# A helical minibinder against Cmr5

The starting design was an 87-residue helical minibinder set against Cmr5 from Thermogemmatispora, a protein of type III-B CRISPR systems. All structures and binding effects described here were computed, and none was measured.

Target sequence: MIEEKQPARRLLEQERGKFAWNCIQEIKKLPSAELQAEYRTRALTFNQMVQINGLGATLGFLKAKATKEQKGGQEQQVLSAYGYLLQHLTNWMHQRGFVANEDQKFDALLSWVLEEADREEYRRATTECLAFGDWLRRFAEAELSKEDSQQATGPGQQGGRE

Starting binder sequence: MSEKEKRRKKLSKKIMAKFIRIRIKALKKAKDPDKFMKKVAKNDKFKEIKEKLEKIAKSKEVNEEKEKEAEKLHDELWDVLSKIAKE

The two are predicted to dock like this:
Amino acid sequence: MIEEKQPARRLLEQERGKFAWNCIQEIKKLPSAELQAEYRTRALTFNQMVQINGLGATLGFLKAKATKEQKGGQEQQVLSAYGYLLQHLTNWMHQRGFVANEDQKFDALLSWVLEEADREEYRRATTECLAFGDWLRRFAEAELSKEDSQQATGPGQQGGRE
Amino acid sequence: MSEKEKRRKKLSKKIMAKFIRIRIKALKKAKDPDKFMKKVAKNDKFKEIKEKLEKIAKSKEVNEEKEKEAEKLHDELWDVLSKIAKE
């Protein structure tokens, strides 16, 4: 009888990649080309923001721009691209066991950073967000279009995107 | 973990959380977040404040003088970042 011990070797990188892929596919399904392009920009710059400003400030920035107030004085829970990115980070970090998210709040990761994390947990969370962010960056670049590659008024030169 | 170490870690978390909250407040005022981040990264006073706060947060022994220093550094941080956000 042959026994293979493979489950403990399941690569965390594969799980990060699959989760990031699904996040990108969700964004592709959204009807707004502008939102998709803005999400691409946020995903492409996320790791640099974290490296320069730290995880907490980066998440705070995403939160500050995460929702839009609708005309008529009623705030809607319409997520911007910033809000979707914060939601995706939160959901991944919840799956990784850093953050409880029983109320399914899109910003629970920020709340956890501000209210629960100690310095070591914060360091580990930063490392994990950067690893996940690298997958988001790769898939966003491959799968989402820049705004200048959309149906432009006049066609420009072919190619020239990252 | 000793009770003294638990108190030190709690203070460290408080100092770090306030650092993050002040940065979020300033970021909310910025119209161009990428430009704000670049300006902050180049600002010598910000770098100095961050390093000093990190040193206090890492200190094994925290006293009233270090807590007062941290609060002064947080005030200076707000002044620096709010000016950058207005640019």

On the binder's first helix, Lys13 reached the target's Glu116, Ala117 and Asp118, while Ile20, Arg21, Ile24 and Leu27 lay along a largely nonpolar stretch including Leu114, Gly60 and Phe61. Binder Arg23 hydrogen-bonded to target Asn53. From the second helix, Pro33 met target Phe61, Asp34 formed a salt bridge with Arg42, and Met37 touched Met49 and Asn53. Lys58, on the third helix, lay near target Arg119.

Each variant changed one binder residue in the baseline, meaning the best design up to that point.

## Along the first helix

With serine in place of Ile20, the binder was predicted to bind far worse. Isoleucine had nestled against the target's Gly56, Leu114 and Tyr122, and the variant could not be placed reliably on the target. A small polar side chain probably left this nonpolar patch unfilled.

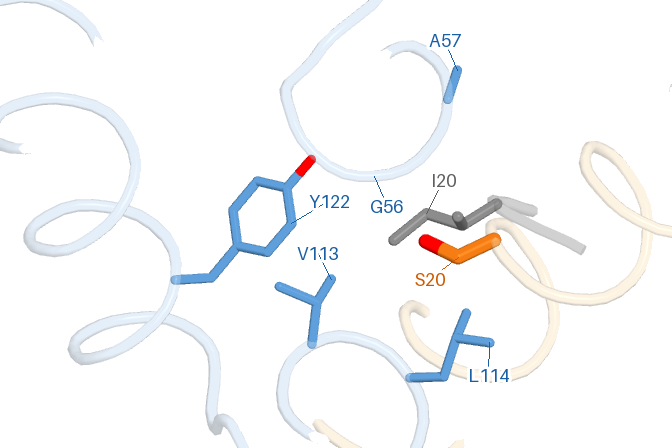
Serine in place of Ile20 near target Gly56, Leu114 and Tyr122, with the old side chain gray, the new one orange and the target's residues blue. These views use one predicted model apiece and draw its polar contacts as dashes; the text follows the consensus of the predictions, so the two can differ.

Methionine in place of Leu27 was predicted to bind far better, and this variant became the baseline. Leucine had touched target Phe61, whereas methionine reached Gly60 as well. Its longer, unbranched chain plausibly settled into the space that glycine leaves beside the aromatic ring.

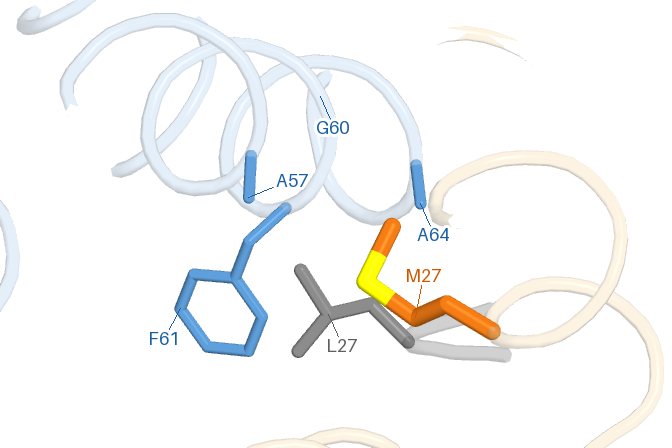
Methionine in place of Leu27, with target Gly60, Phe61 and Ala64.

Asparagine in place of Lys13 made predicted binding far worse. Lysine had hydrogen-bonded to the backbone of target Glu116 and rested against Ala117 and Asp118, but asparagine kept only the Asp118 contact. It was probably too short, and it brought no positive charge to this acidic stretch.

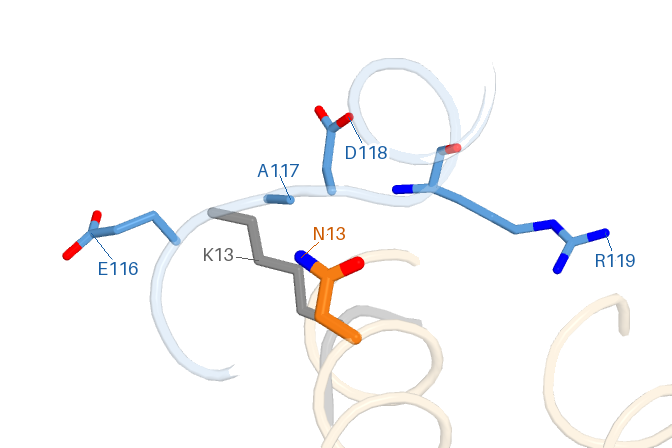
Asparagine in place of Lys13, with target Glu116, Ala117 and Asp118.

A variant with arginine in place of Met27 was predicted to bind far worse. The fit against target Gly60 and Phe61 gave way to an uncertain binding position. Arginine is also long and flexible, so its bulky, charged tip was the likely problem on this nonpolar surface.

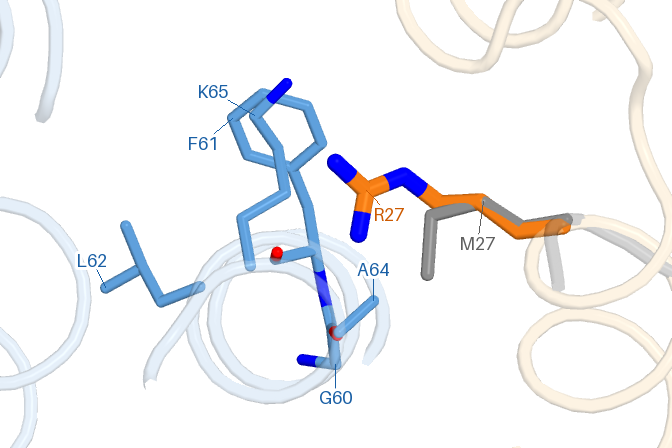
Arginine in place of Met27, overlaid on the earlier design's pose, with target Gly60, Phe61 and Ala64.

Methionine in place of Arg21 was predicted to bind worse. Both side chains touched target Leu114, though binder Lys13 lost its contact with target Ala117 in the variant. That small difference did not clearly explain the decline.

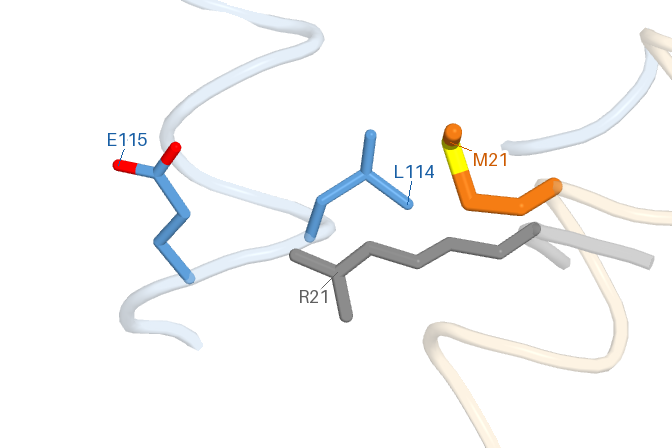
Methionine in place of Arg21, with target Leu114 and Glu115.

## The second helix near Arg42

Glutamate in place of Asp34 gave far better predicted binding and was carried forward. In the baseline, aspartate had leaned on target Phe61 without the salt bridge seen at the start. Glutamate formed that bridge to Arg42 and also touched Met49, suggesting that its extra methylene let the charge reach its partner more easily. Elsewhere, binder Met16 gained contact with target Asp118, while binder Arg23 lost contact with Ala57.

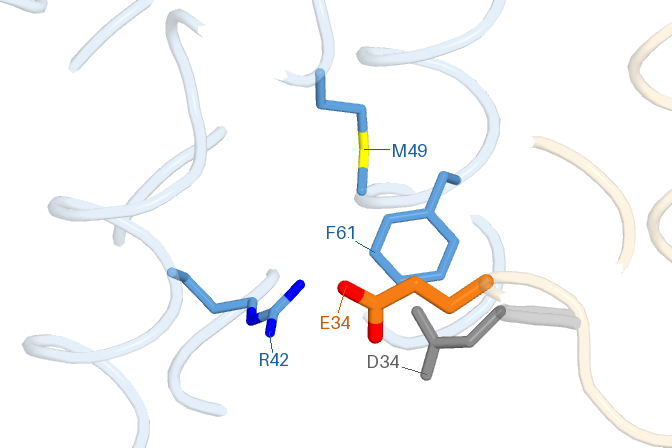
Glutamate in place of Asp34, with target Arg42, Met49 and Phe61.

## The Ala117 loop and the Tyr122 patch

With histidine in place of Lys13, the design was predicted to bind far worse. Histidine touched target Glu115 and hydrogen-bonded to the Ala117 backbone, giving up lysine's hold on Glu116 and Asp118. Binder Arg23 regained target Ala57, but Met16 lost Asp118 and Glu34 lost Met49. Like asparagine, histidine is shorter than lysine and usually uncharged, which may be why a new hydrogen bond did not compensate.

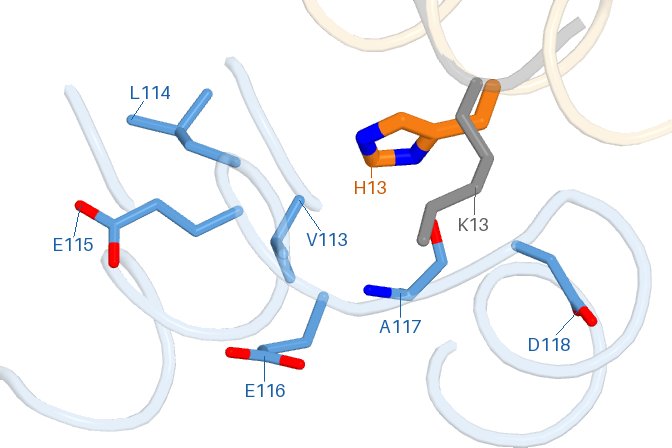
Histidine in place of Lys13, with target Glu115, Glu116, Ala117 and Asp118.

Methionine in place of Ile20 was predicted to bind far worse. The contacts with target Gly56, Leu114 and Tyr122 were replaced by no dependable arrangement. Since methionine is also nonpolar, the site seemed to need isoleucine's compact, branched shape as well as its hydrophobicity.

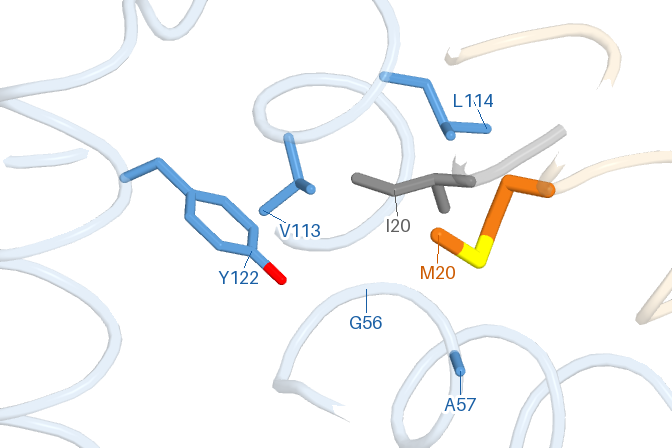
Methionine in place of Ile20, with target Gly56, Leu114 and Tyr122.

Serine in place of Ile20, tried again on the newer baseline, was once more predicted to bind far worse. Its position on the target remained unresolved, so Met27 and Glu34 apparently could not make up for the loss of isoleucine's packing.

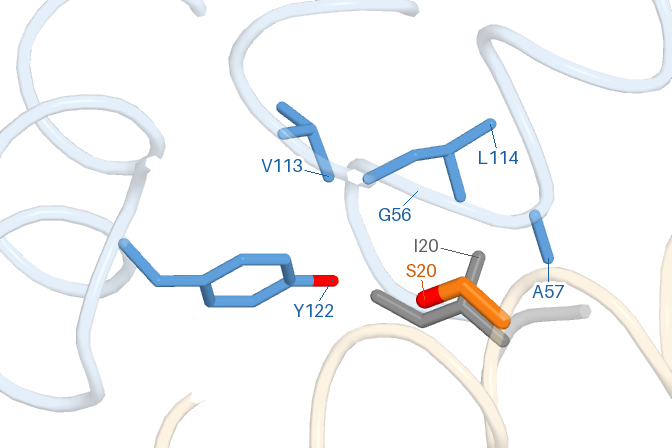
Serine in place of Ile20, with target Gly56, Ala57, Leu114 and Tyr122.

## Around Ile52 and the flanks of the interface

The variant with proline in place of Ala41 was predicted to bind better and became the baseline. Alanine had only grazed target Ile52 and Asn53, while proline sat against Ile52. Binder Met27 also gained target Ala64, and Glu34 lost Met49. Proline often disrupts helices, but here its compact ring may have supplied a closer nonpolar fit or subtly repositioned the second helix.

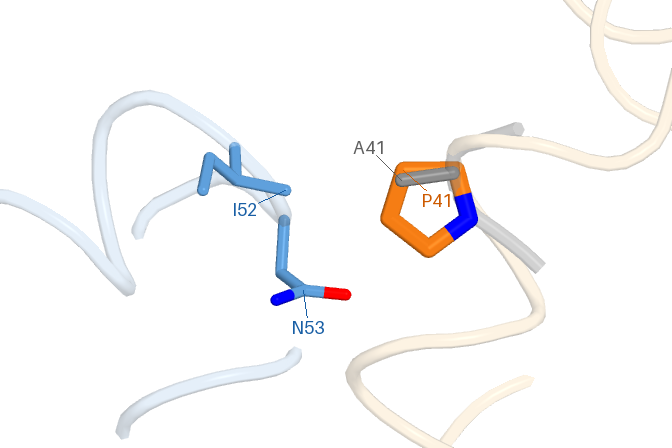
Proline in place of Ala41, with target Ile52 and Asn53.

Glutamine in place of Met16 left predicted binding about the same, and methionine stayed. Methionine had spread across target Ala117, Asp118, Arg119 and Tyr122. Glutamine kept Tyr122 and hydrogen-bonded to the Ala117 backbone, perhaps an even trade for the lost packing.

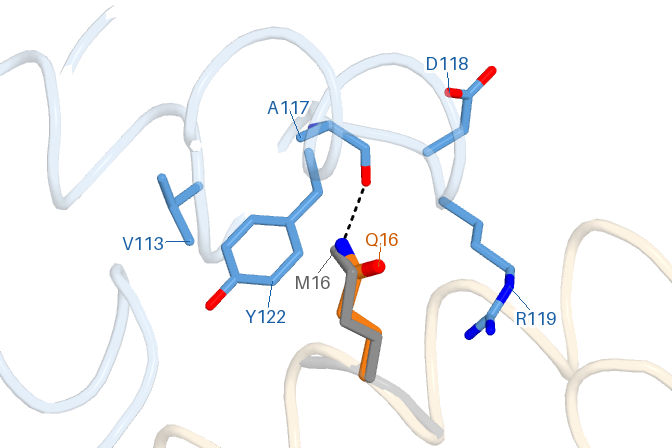
Glutamine in place of Met16, with target Ala117, Asp118, Arg119 and Tyr122.

Glutamine in place of Pro41 was predicted to bind far worse. It still touched target Ile52, but binder Arg23 lost a hydrogen bond and its packing with target Asn53, and Met16 lost Asp118. A longer, polar side chain may have crowded a spot that accommodated alanine and proline, disturbing the neighboring contacts.

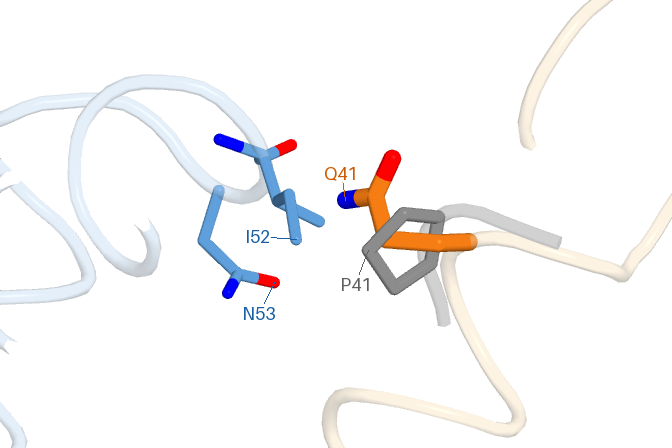
Glutamine in place of Pro41, with target Ile52 and Asn53.

With asparagine in place of Arg21, predicted binding was essentially unchanged, and arginine was retained. In this baseline, arginine had both touched target Leu114 and hydrogen-bonded to its backbone. Asparagine only touched it, so neither that bond nor the charge seemed essential. Together with the earlier methionine variant, this hinted at a preference for polar side chains, although the baselines differed.

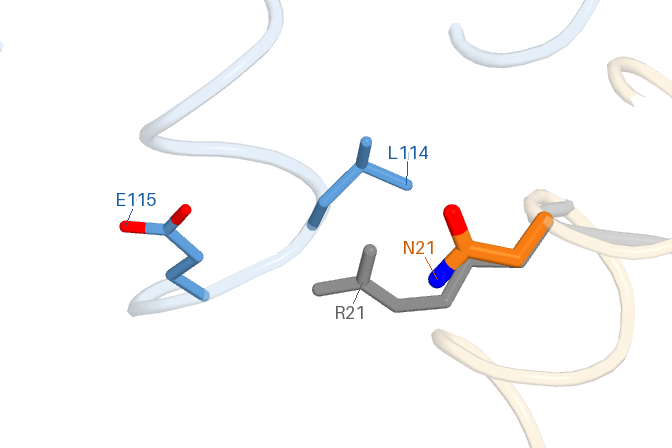
Asparagine in place of Arg21, with target Leu114 and Glu115.

Isoleucine in place of Met16 was predicted to bind about as well as the baseline and was not adopted. It kept target Arg119 and Tyr122 but let go of Ala117 and Asp118. The position appeared tolerant, with Tyr122 the partner common to methionine, glutamine and isoleucine.

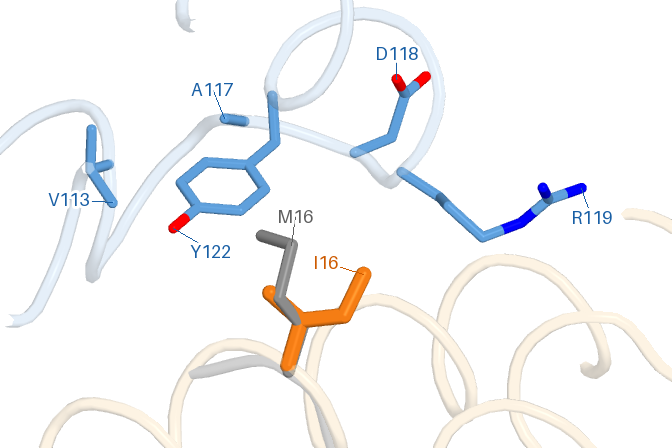
Isoleucine in place of Met16, with target Ala117, Asp118, Arg119 and Tyr122.

Arginine in place of Lys58 made no appreciable difference to predicted binding, so lysine remained. Both rested against target Arg119, as might be expected of similarly long, positively charged side chains.

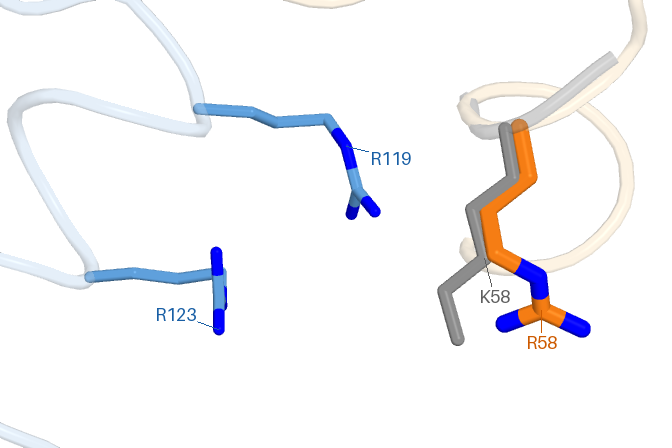
Arginine in place of Lys58, with target Arg119 and Arg123.

## The whole interface

The best design carried methionine in place of Leu27, glutamate in place of Asp34 and proline in place of Ala41. It was predicted to bind far better than the starting design, with a confidently modelled interface.

Final binder sequence: MSEKEKRRKKLSKKIMAKFIRIRIKAMKKAKDPEKFMKKVPKNDKFKEIKEKLEKIAKSKEVNEEKEKEAEKLHDELWDVLSKIAKE

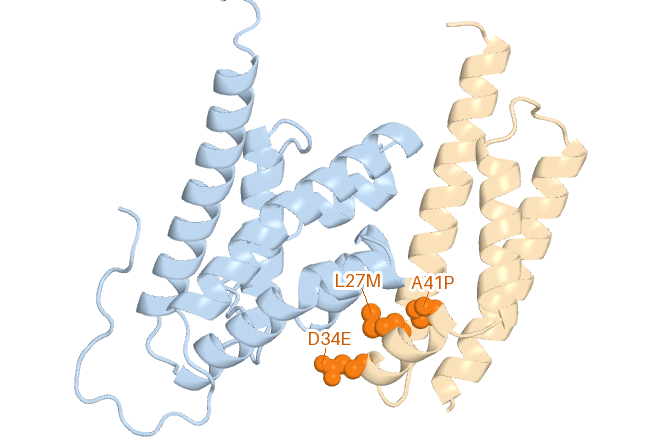
The final complex, with the target pale blue, the binder pale orange and the side chains that differ from the start shown as orange spheres.

The predictions favored a binder with well-fitted nonpolar side chains: branched Ile20 against target Gly56, Leu114 and Tyr122, flexible Met27 beside Phe61 and Ala64, and compact Pro41 at Ile52. They also favored long charged side chains at the flanks, with Lys13 reaching the Glu116 backbone and Glu34 pairing with Arg42. Binder Arg23, Ile24, Pro33 and Met37 completed the modelled interface but were never varied.

Position 16 tolerated glutamine or isoleucine, position 21 asparagine and position 58 arginine. The predictions argued against shorter, uncharged residues at 13, serine or methionine at 20, methionine at 21, a positive charge at 27 and a long polar side chain at 41.